User: The target is a DUF1893 domain-containing protein from a Spirochaetales bacterium.

Target sequence: MKHYTNPLPEGITLAAFDDNGQQIFASGGKWLHPLFALEEFLSTYEGPRENLAAHDTAAGKAAAILMARMGIKQAHIDLVSDLAASVYEAHGIELSWGQRIERLACKTEELLSTMDDEDQMYQMLKERATAAKARAEEELTSKAQ

Starting minibinder: QNQAERLIEVLEKLAKEAKEKGDAEDFVDILKQLKSVGMISNQAILEILKKYFPDKYEEYKAQ

Here is the predicted structure of the unmutated complex.
């Protein structure tokens, strides 16, 4: 039985695990923000990285690209797209899922369906996440004033 | 169908959705982000904005 396939706790959308099955990261955020938070966490992580596993509630092509870039070796996805599955397969990442659909219904999935260069994909995703965060902060500041 | 043609088709779909939802700001961000990674030109951005968001076209052109 794979430890990382256990249902996520209420409020958690992304978790990561080491070789020993220890949870090393968890986030309850939405969209790509938890994945960029995991990337940041891993930037200073001093433990072994050879068999990192992740569990995400949903993954399209974008999530798969980000996980591959982080060196995730095993993934369990509650709702996965065919586009994501192709990325996981191309990178030799062991994939299991709850449900699989042809495509996620979101702008990011549509955009990445037209792209082939993974470095270009990563940079665009990073810029999109940065812009989305800045807009959300602007909205909160405007409401407070 | 090549990558540029597929991208334009997707962008026109996203532009129409942005008009329906009133989400022009995010759509303009998408265009700028695609330009920054070398996937689209200023001219293509201007053509798309002129067609779907004339107000944003004027703002973008003035920059």
């Amino acid at each position: 039985m794979k430890h990382y396939t256990n249902p996520l706790p209420e409020g958690i959308t992304l978790a990561a695990f080491d070789d020993n099955g220890q949870q090393i990261f968890a986030s309850g955020g939405k969209w790509l923000h938890p994945l960029f938070a995991l990337e940041e966490f891993l930037s200073t992580y001093e433990g072994p990285r050879e068999n990192l596993a992740a569990h995400d509630t949903a993954a399209g092509k974008a999530a798969a690209i980000l996980m591959a870039r982080m060196g995730i070796k095993q993934a369990h996805i509650d709702l996965v797209s065919d586009l994501a599955a192709s990325v996981y397969e191309a990178h030799g990442i062991e994939l299991s899922w709850g449900q699989r659909i042809e495509r996620l219904a979101c702008k990011t999935e549509e955009l990445l369906s037209t792209m082939d260069d993974e470095d270009q994909m990563y940079q665009m995703l990073k810029e999109r996440a940065t812009a989305a965060k800045a807009r959300a902060e602007e909205e909160l500041t405007s409401k407070a004033q | 169908q090549n990558q540029a043609e597929r991208l334009i088709e997707v962008l026109e779909k996203l532009a129409k959705e942005a008009k329906e939802k009133g989400d022009a700001e995010d759509f303009v961000d998408i265009l700028k982000q695609l330009k920054s990674v070398g996937m689209i030109s200023n001219q293509a951005i201007l053509e798309i904005l002129k067609k779907y968001f004339p107000d944003k076209y004027e703002e973008y052109k003035a920059q």

Reply: All structures and effects here are computed rather than measured, with each effect drawn from a comparison of predicted interfaces.

User: What does I30M/Q33E/S36N do in the first round?

Reply: It is predicted to be advantageous and becomes the working design. All three mutations lie in the binder's second helix. Q33 hydrogen-bonds to target R128, whereas the negatively charged E33 forms salt bridges with both R128 and R135 and adds packing against A131. Binder M30 keeps target L111 but trades R128 for K107, and N36 adds packing to an existing hydrogen bond with target E127. Some contacts disappear, including the salt bridge from binder D23 to target K107. This round alone cannot divide the credit.

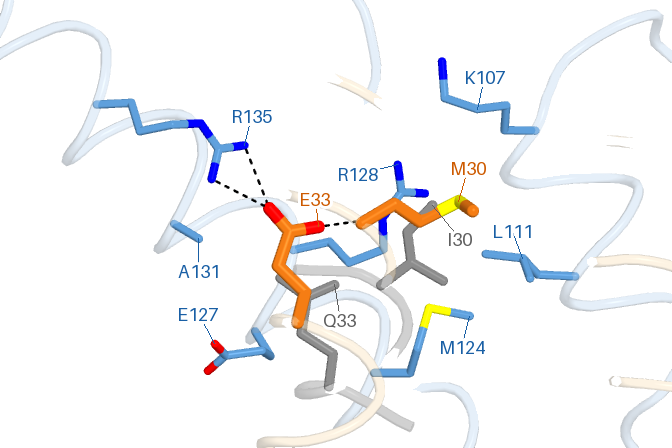
Q33E and I30M near target K107, L111, R128 and R135, with old side chains gray, new ones orange and target residues blue. Each close-up shows one of several predicted models, with close polar atoms joined by dashes; a bond that most other predictions lack is treated as absent in the text.

User: What about R6L/L11I/V37P?

Reply: The predicted effect is strongly negative, with no reliable placement of the binder. Leucine cannot reproduce the salt bridge from binder R6 to target D116, and proline may distort the second helix where V37 rests against target M124 and E127. Binder L11 only grazes target L111.

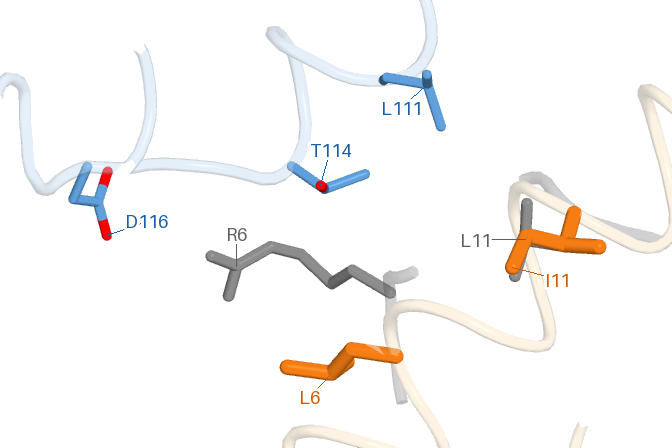
R6L and L11I overlaid on the working design's pose, near target L111, T114 and D116.

User: And M39E?

Reply: It is predicted to weaken binding greatly, leaving the complex uncertain. M39, in a binder loop, lies against target M115 and M124. A charged carboxylate probably suits those greasy side chains poorly.

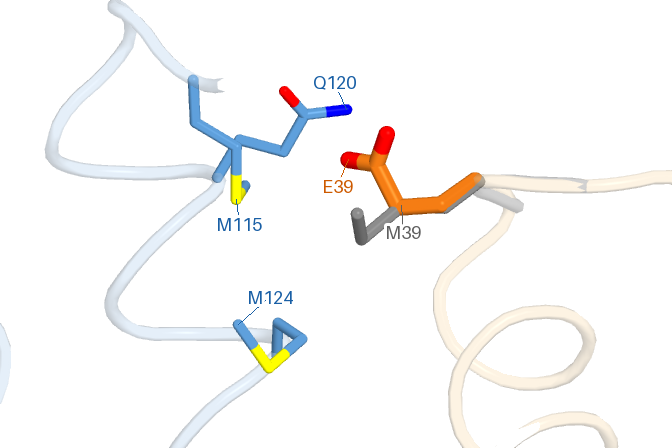
M39E overlaid on the working design's pose, near target M115, Q120 and M124.

User: How does L7N fare?

Reply: It is predicted to be very damaging, and no dependable binding arrangement emerges. L7, in the binder's first helix, only brushes target L111 and T114, so contacts explain little. The leucine may instead support the binder's own fold.

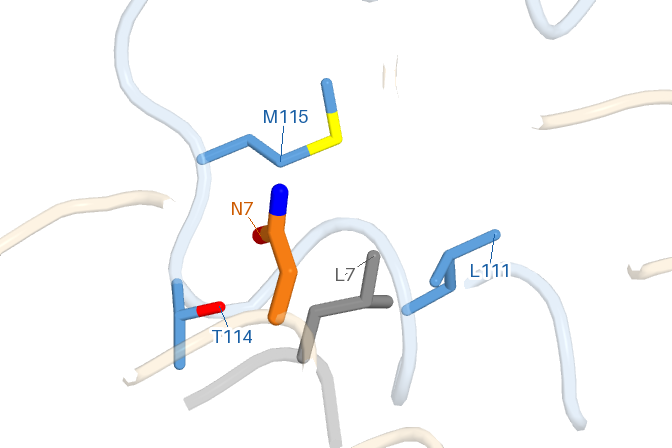
L7N beside target L111, T114 and M115.

User: What happens with Q3M/D29N/L34W?

Reply: Predicted binding is much weaker, and the binder's position is unclear. The mutations replace the side chain that hydrogen-bonds to target Q120, remove the charge paired with target R135, and put a bulky ring where L34 meets target L111 and M124. Any of these could contribute.

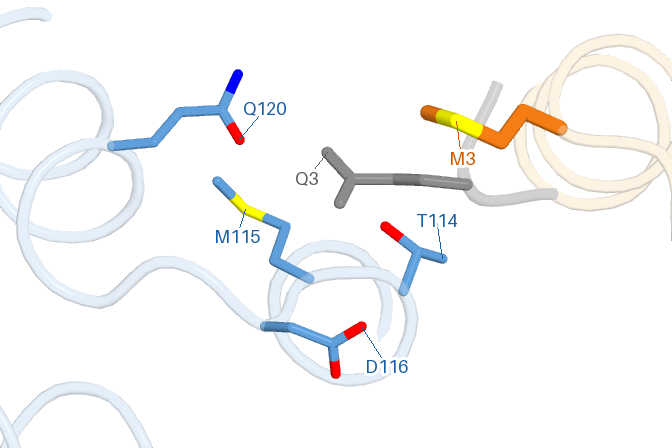
Q3M overlaid on the working design's pose, near target T114, M115, D116 and Q120.

User: What does R6Y do?

Reply: Its predicted effect is sharply negative, with no trustworthy fit. From the binder's first helix, R6 lies against target T114, hydrogen-bonds to its backbone and pairs with target D116. Tyrosine is uncharged and less flexible, so it probably cannot fill all these roles.

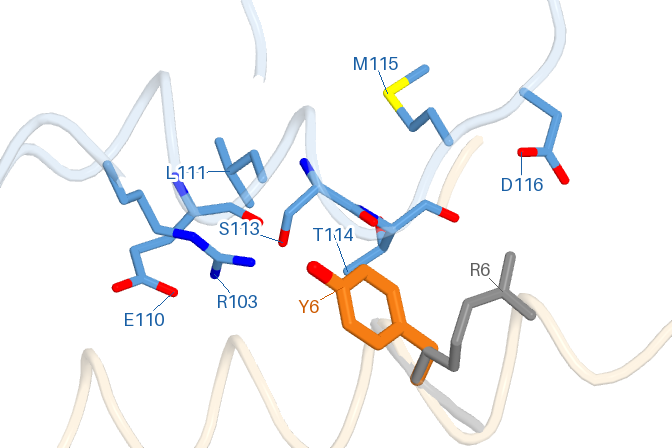
R6Y overlaid on the working design's pose, with target residues including T114 and D116.

User: And L7R/E33Y/L34E?

Reply: This combination is predicted to be severely damaging, and its contacts cannot be assigned. Tyrosine removes the charge that binder E33 offers target R128 and R135, while two binder leucines become charged. Lost salt bridges and disrupted hydrophobic packing are both plausible causes.

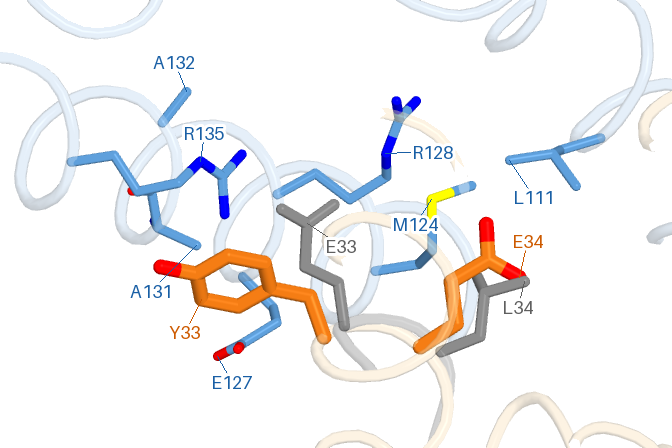
E33Y and L34E overlaid on the working design's pose, near target L111, M124, R128 and R135.

User: What about L34E by itself?

Reply: It too is predicted to weaken binding greatly, without a settled placement. L34, in the binder's second helix, nestles against target L111 and M124, where burying a charge is likely costly. This mutation could account for the previous round, though that does not clear the other two.

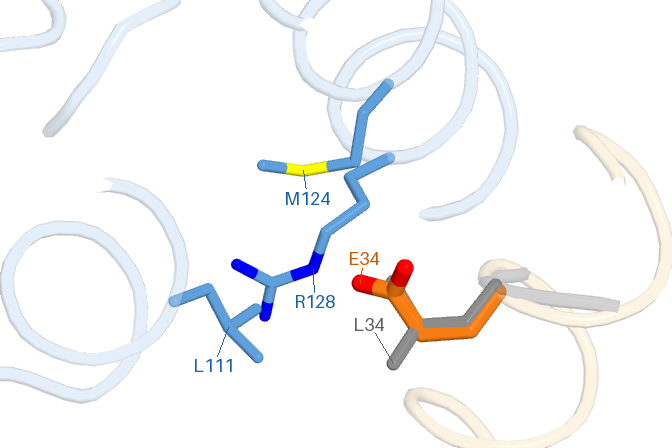
L34E overlaid on the working design's pose, near target L111, M124 and R128.

User: How does L14Q/M30R/E33S turn out?

Reply: The predicted effect is heavily negative, leaving the interface unresolved. Binder L14 and M30 both contact target K107 and L111, so the replacements bring polarity to a hydrophobic spot and a positive charge near a lysine. Serine also cannot make E33's salt bridges. The individual effects are not separable here.

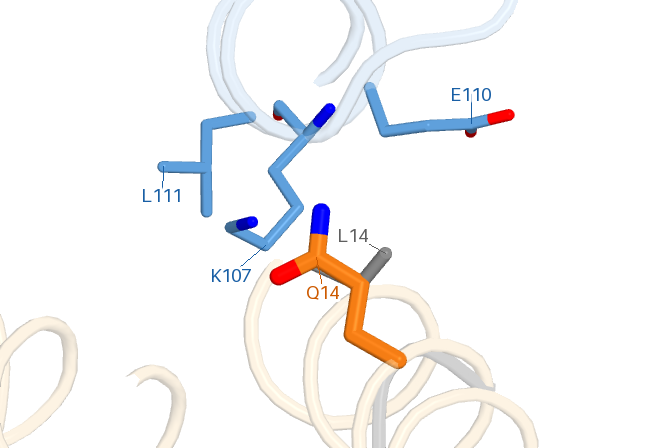
L14Q overlaid on the working design's pose, near target K107, E110 and L111.

User: And Q3L/D29L/V37F?

Reply: It is predicted to be highly damaging, with no credible docking. The leucines cannot supply the hydrogen bond to target Q120 or the salt bridge to target R135. Phenylalanine might also crowd target M124 and E127, where the smaller valine fits.

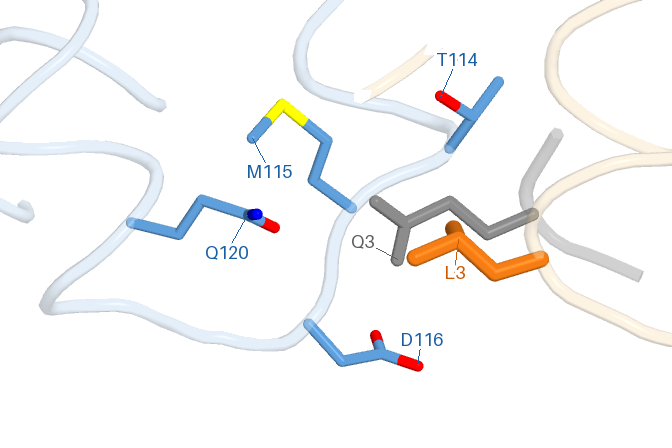
Q3L beside target T114, M115, D116 and Q120.

User: What does L14T do?

Reply: Binding is predicted to weaken substantially, and the binder has no clear position. L14 reaches from the first helix to target K107, E110 and L111. Threonine is shorter, more polar and less suited to helices, so it probably covers that patch poorly.

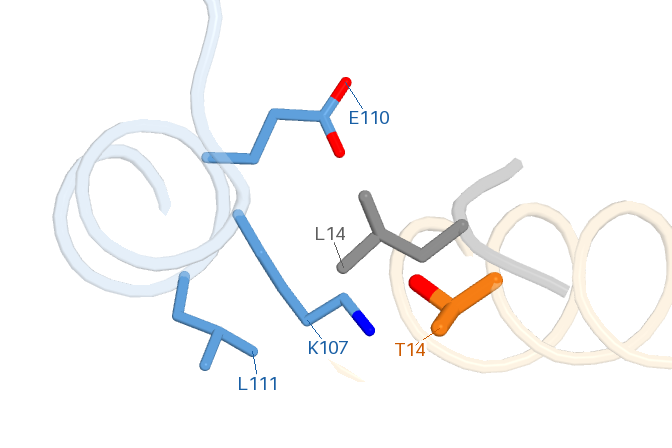
L14T beside target K107, E110 and L111.

User: What about Q3L alone?

Reply: The predicted effect is strongly negative, again without a reliable complex. Q3, near the start of the binder's first helix, hydrogen-bonds to target Q120. Leucine's side chain cannot, which suggests that the polar amide matters. That loss may also contribute to the earlier combinations containing Q3L or Q3M.

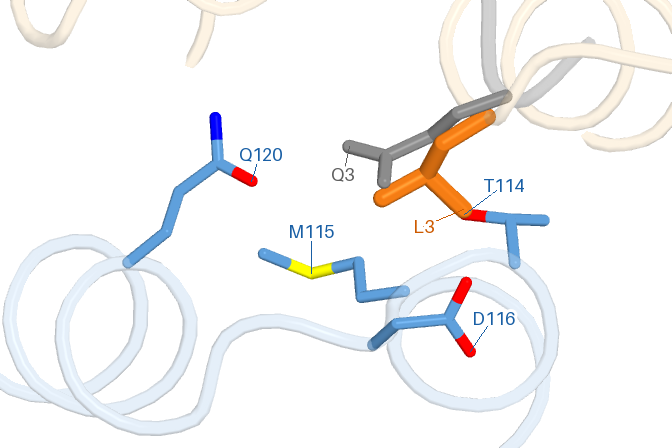
Q3L overlaid on the working design's pose, near target T114, M115, D116 and Q120.

User: And K13E?

Reply: This charge reversal is predicted to be very damaging and leaves the placement in doubt. K13, in the binder's first helix, forms a salt bridge with target E110. Glutamate presumably turns that attraction into repulsion.

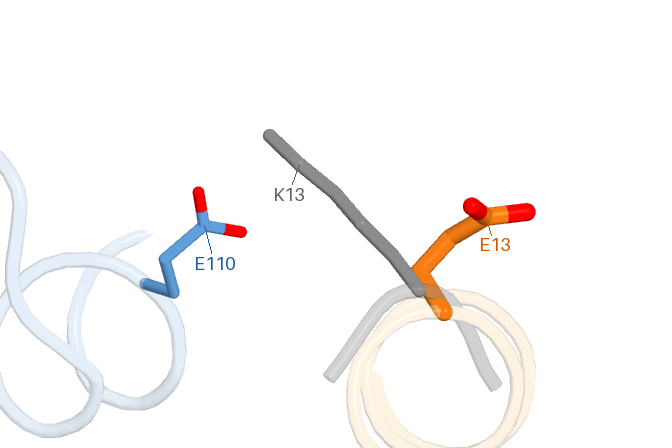
K13E beside target E110.

User: What happens with E33Q?

Reply: Restoring the starting glutamine is predicted to weaken binding greatly. Binder Q33 still lies against target E127 and R128 and hydrogen-bonds to R128, but both salt bridges and the A131 contact vanish. Binder D29 and N36 also lose packing against target R135 and E127, respectively. Since glutamine and glutamate are similar in size, charge is the likely difference, supporting a role for Q33E in the first round.

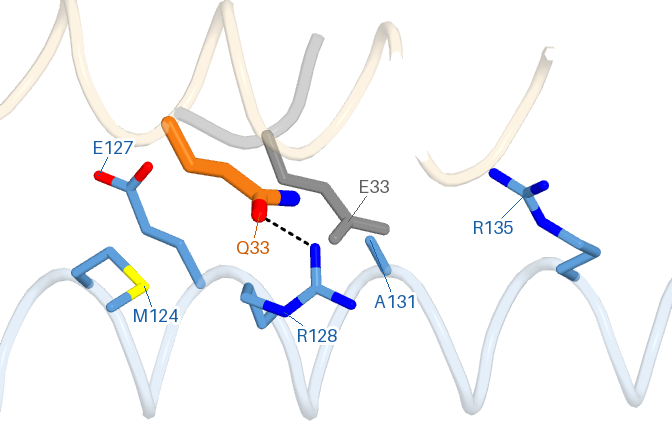
E33Q among target M124, E127, R128, A131 and R135.

User: How does M39L fare?

Reply: It is predicted to strengthen binding and joins the working design. In the binder's loop, L39 keeps the contacts with target M115 and M124 and adds Q120. Binder Q3 also gains a hydrogen bond to the backbone of target D116. Unlike glutamate, leucine preserves the hydrophobic character here, and its branched shape may fit more snugly than methionine.

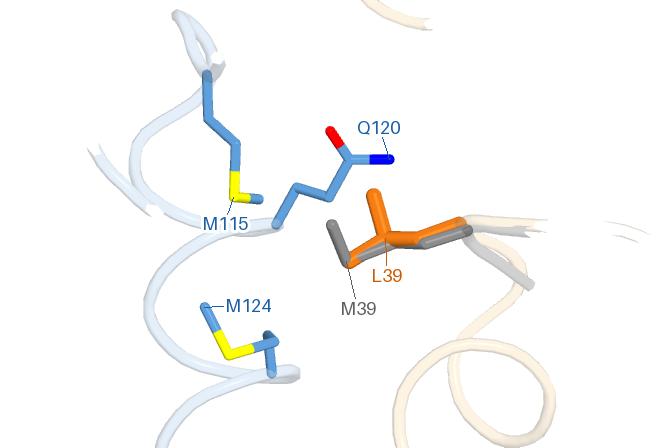
M39L beside target M115, Q120 and M124.

User: And R6L on that design?

Reply: The predicted effect is strongly negative, with no dependable arrangement, so R6 stays. Leucine offers neither the hydrogen bond to the backbone of target T114 nor the salt bridge to D116. Together with R6Y, this suggests that packing alone cannot replace arginine's polar interactions.

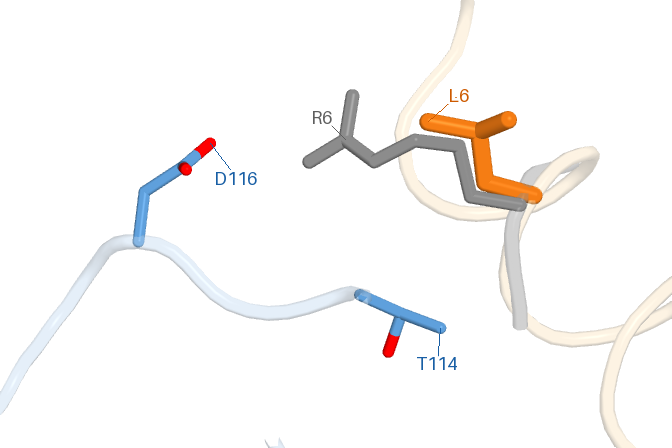
R6L overlaid on the working design's pose, near target T114 and D116.

User: Which design comes out best?

Reply: The one carrying I30M/Q33E/S36N/M39L. Together these mutations are predicted to strengthen binding greatly over the start, and the interface is modelled with confidence.

Final sequence: QNQAERLIEVLEKLAKEAKEKGDAEDFVDMLKELKNVGLISNQAILEILKKYFPDKYEEYKAQ

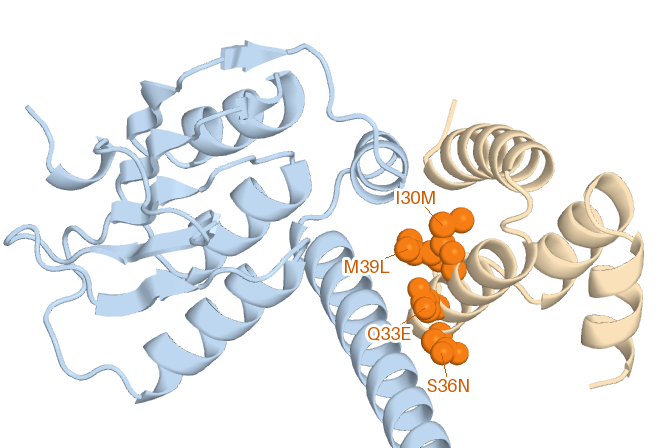
The final complex, with the target pale blue, the binder pale orange and side chains that differ from the start as orange spheres.

User: What does this target want from a binder?

Reply: The predictions favor hydrophobic packing bordered by matched charges. Leucine suits binder position 14 against target K107 and L111, position 34 against L111 and M124, and position 39 against M115 and M124. Around these, the favored pairings are binder E33 with target R128 and R135, R6 with target D116, and K13 with target E110, plus hydrogen bonding from Q3 to target Q120.

Binder V10, D29, M30, N36 and V37 also make contacts, but no round isolates them. The predictions argue against putting polar or charged residues at the hydrophobic positions, including the lightly contacting L7, against neutralizing or reversing the paired charges, and against a nonpolar residue at position 3.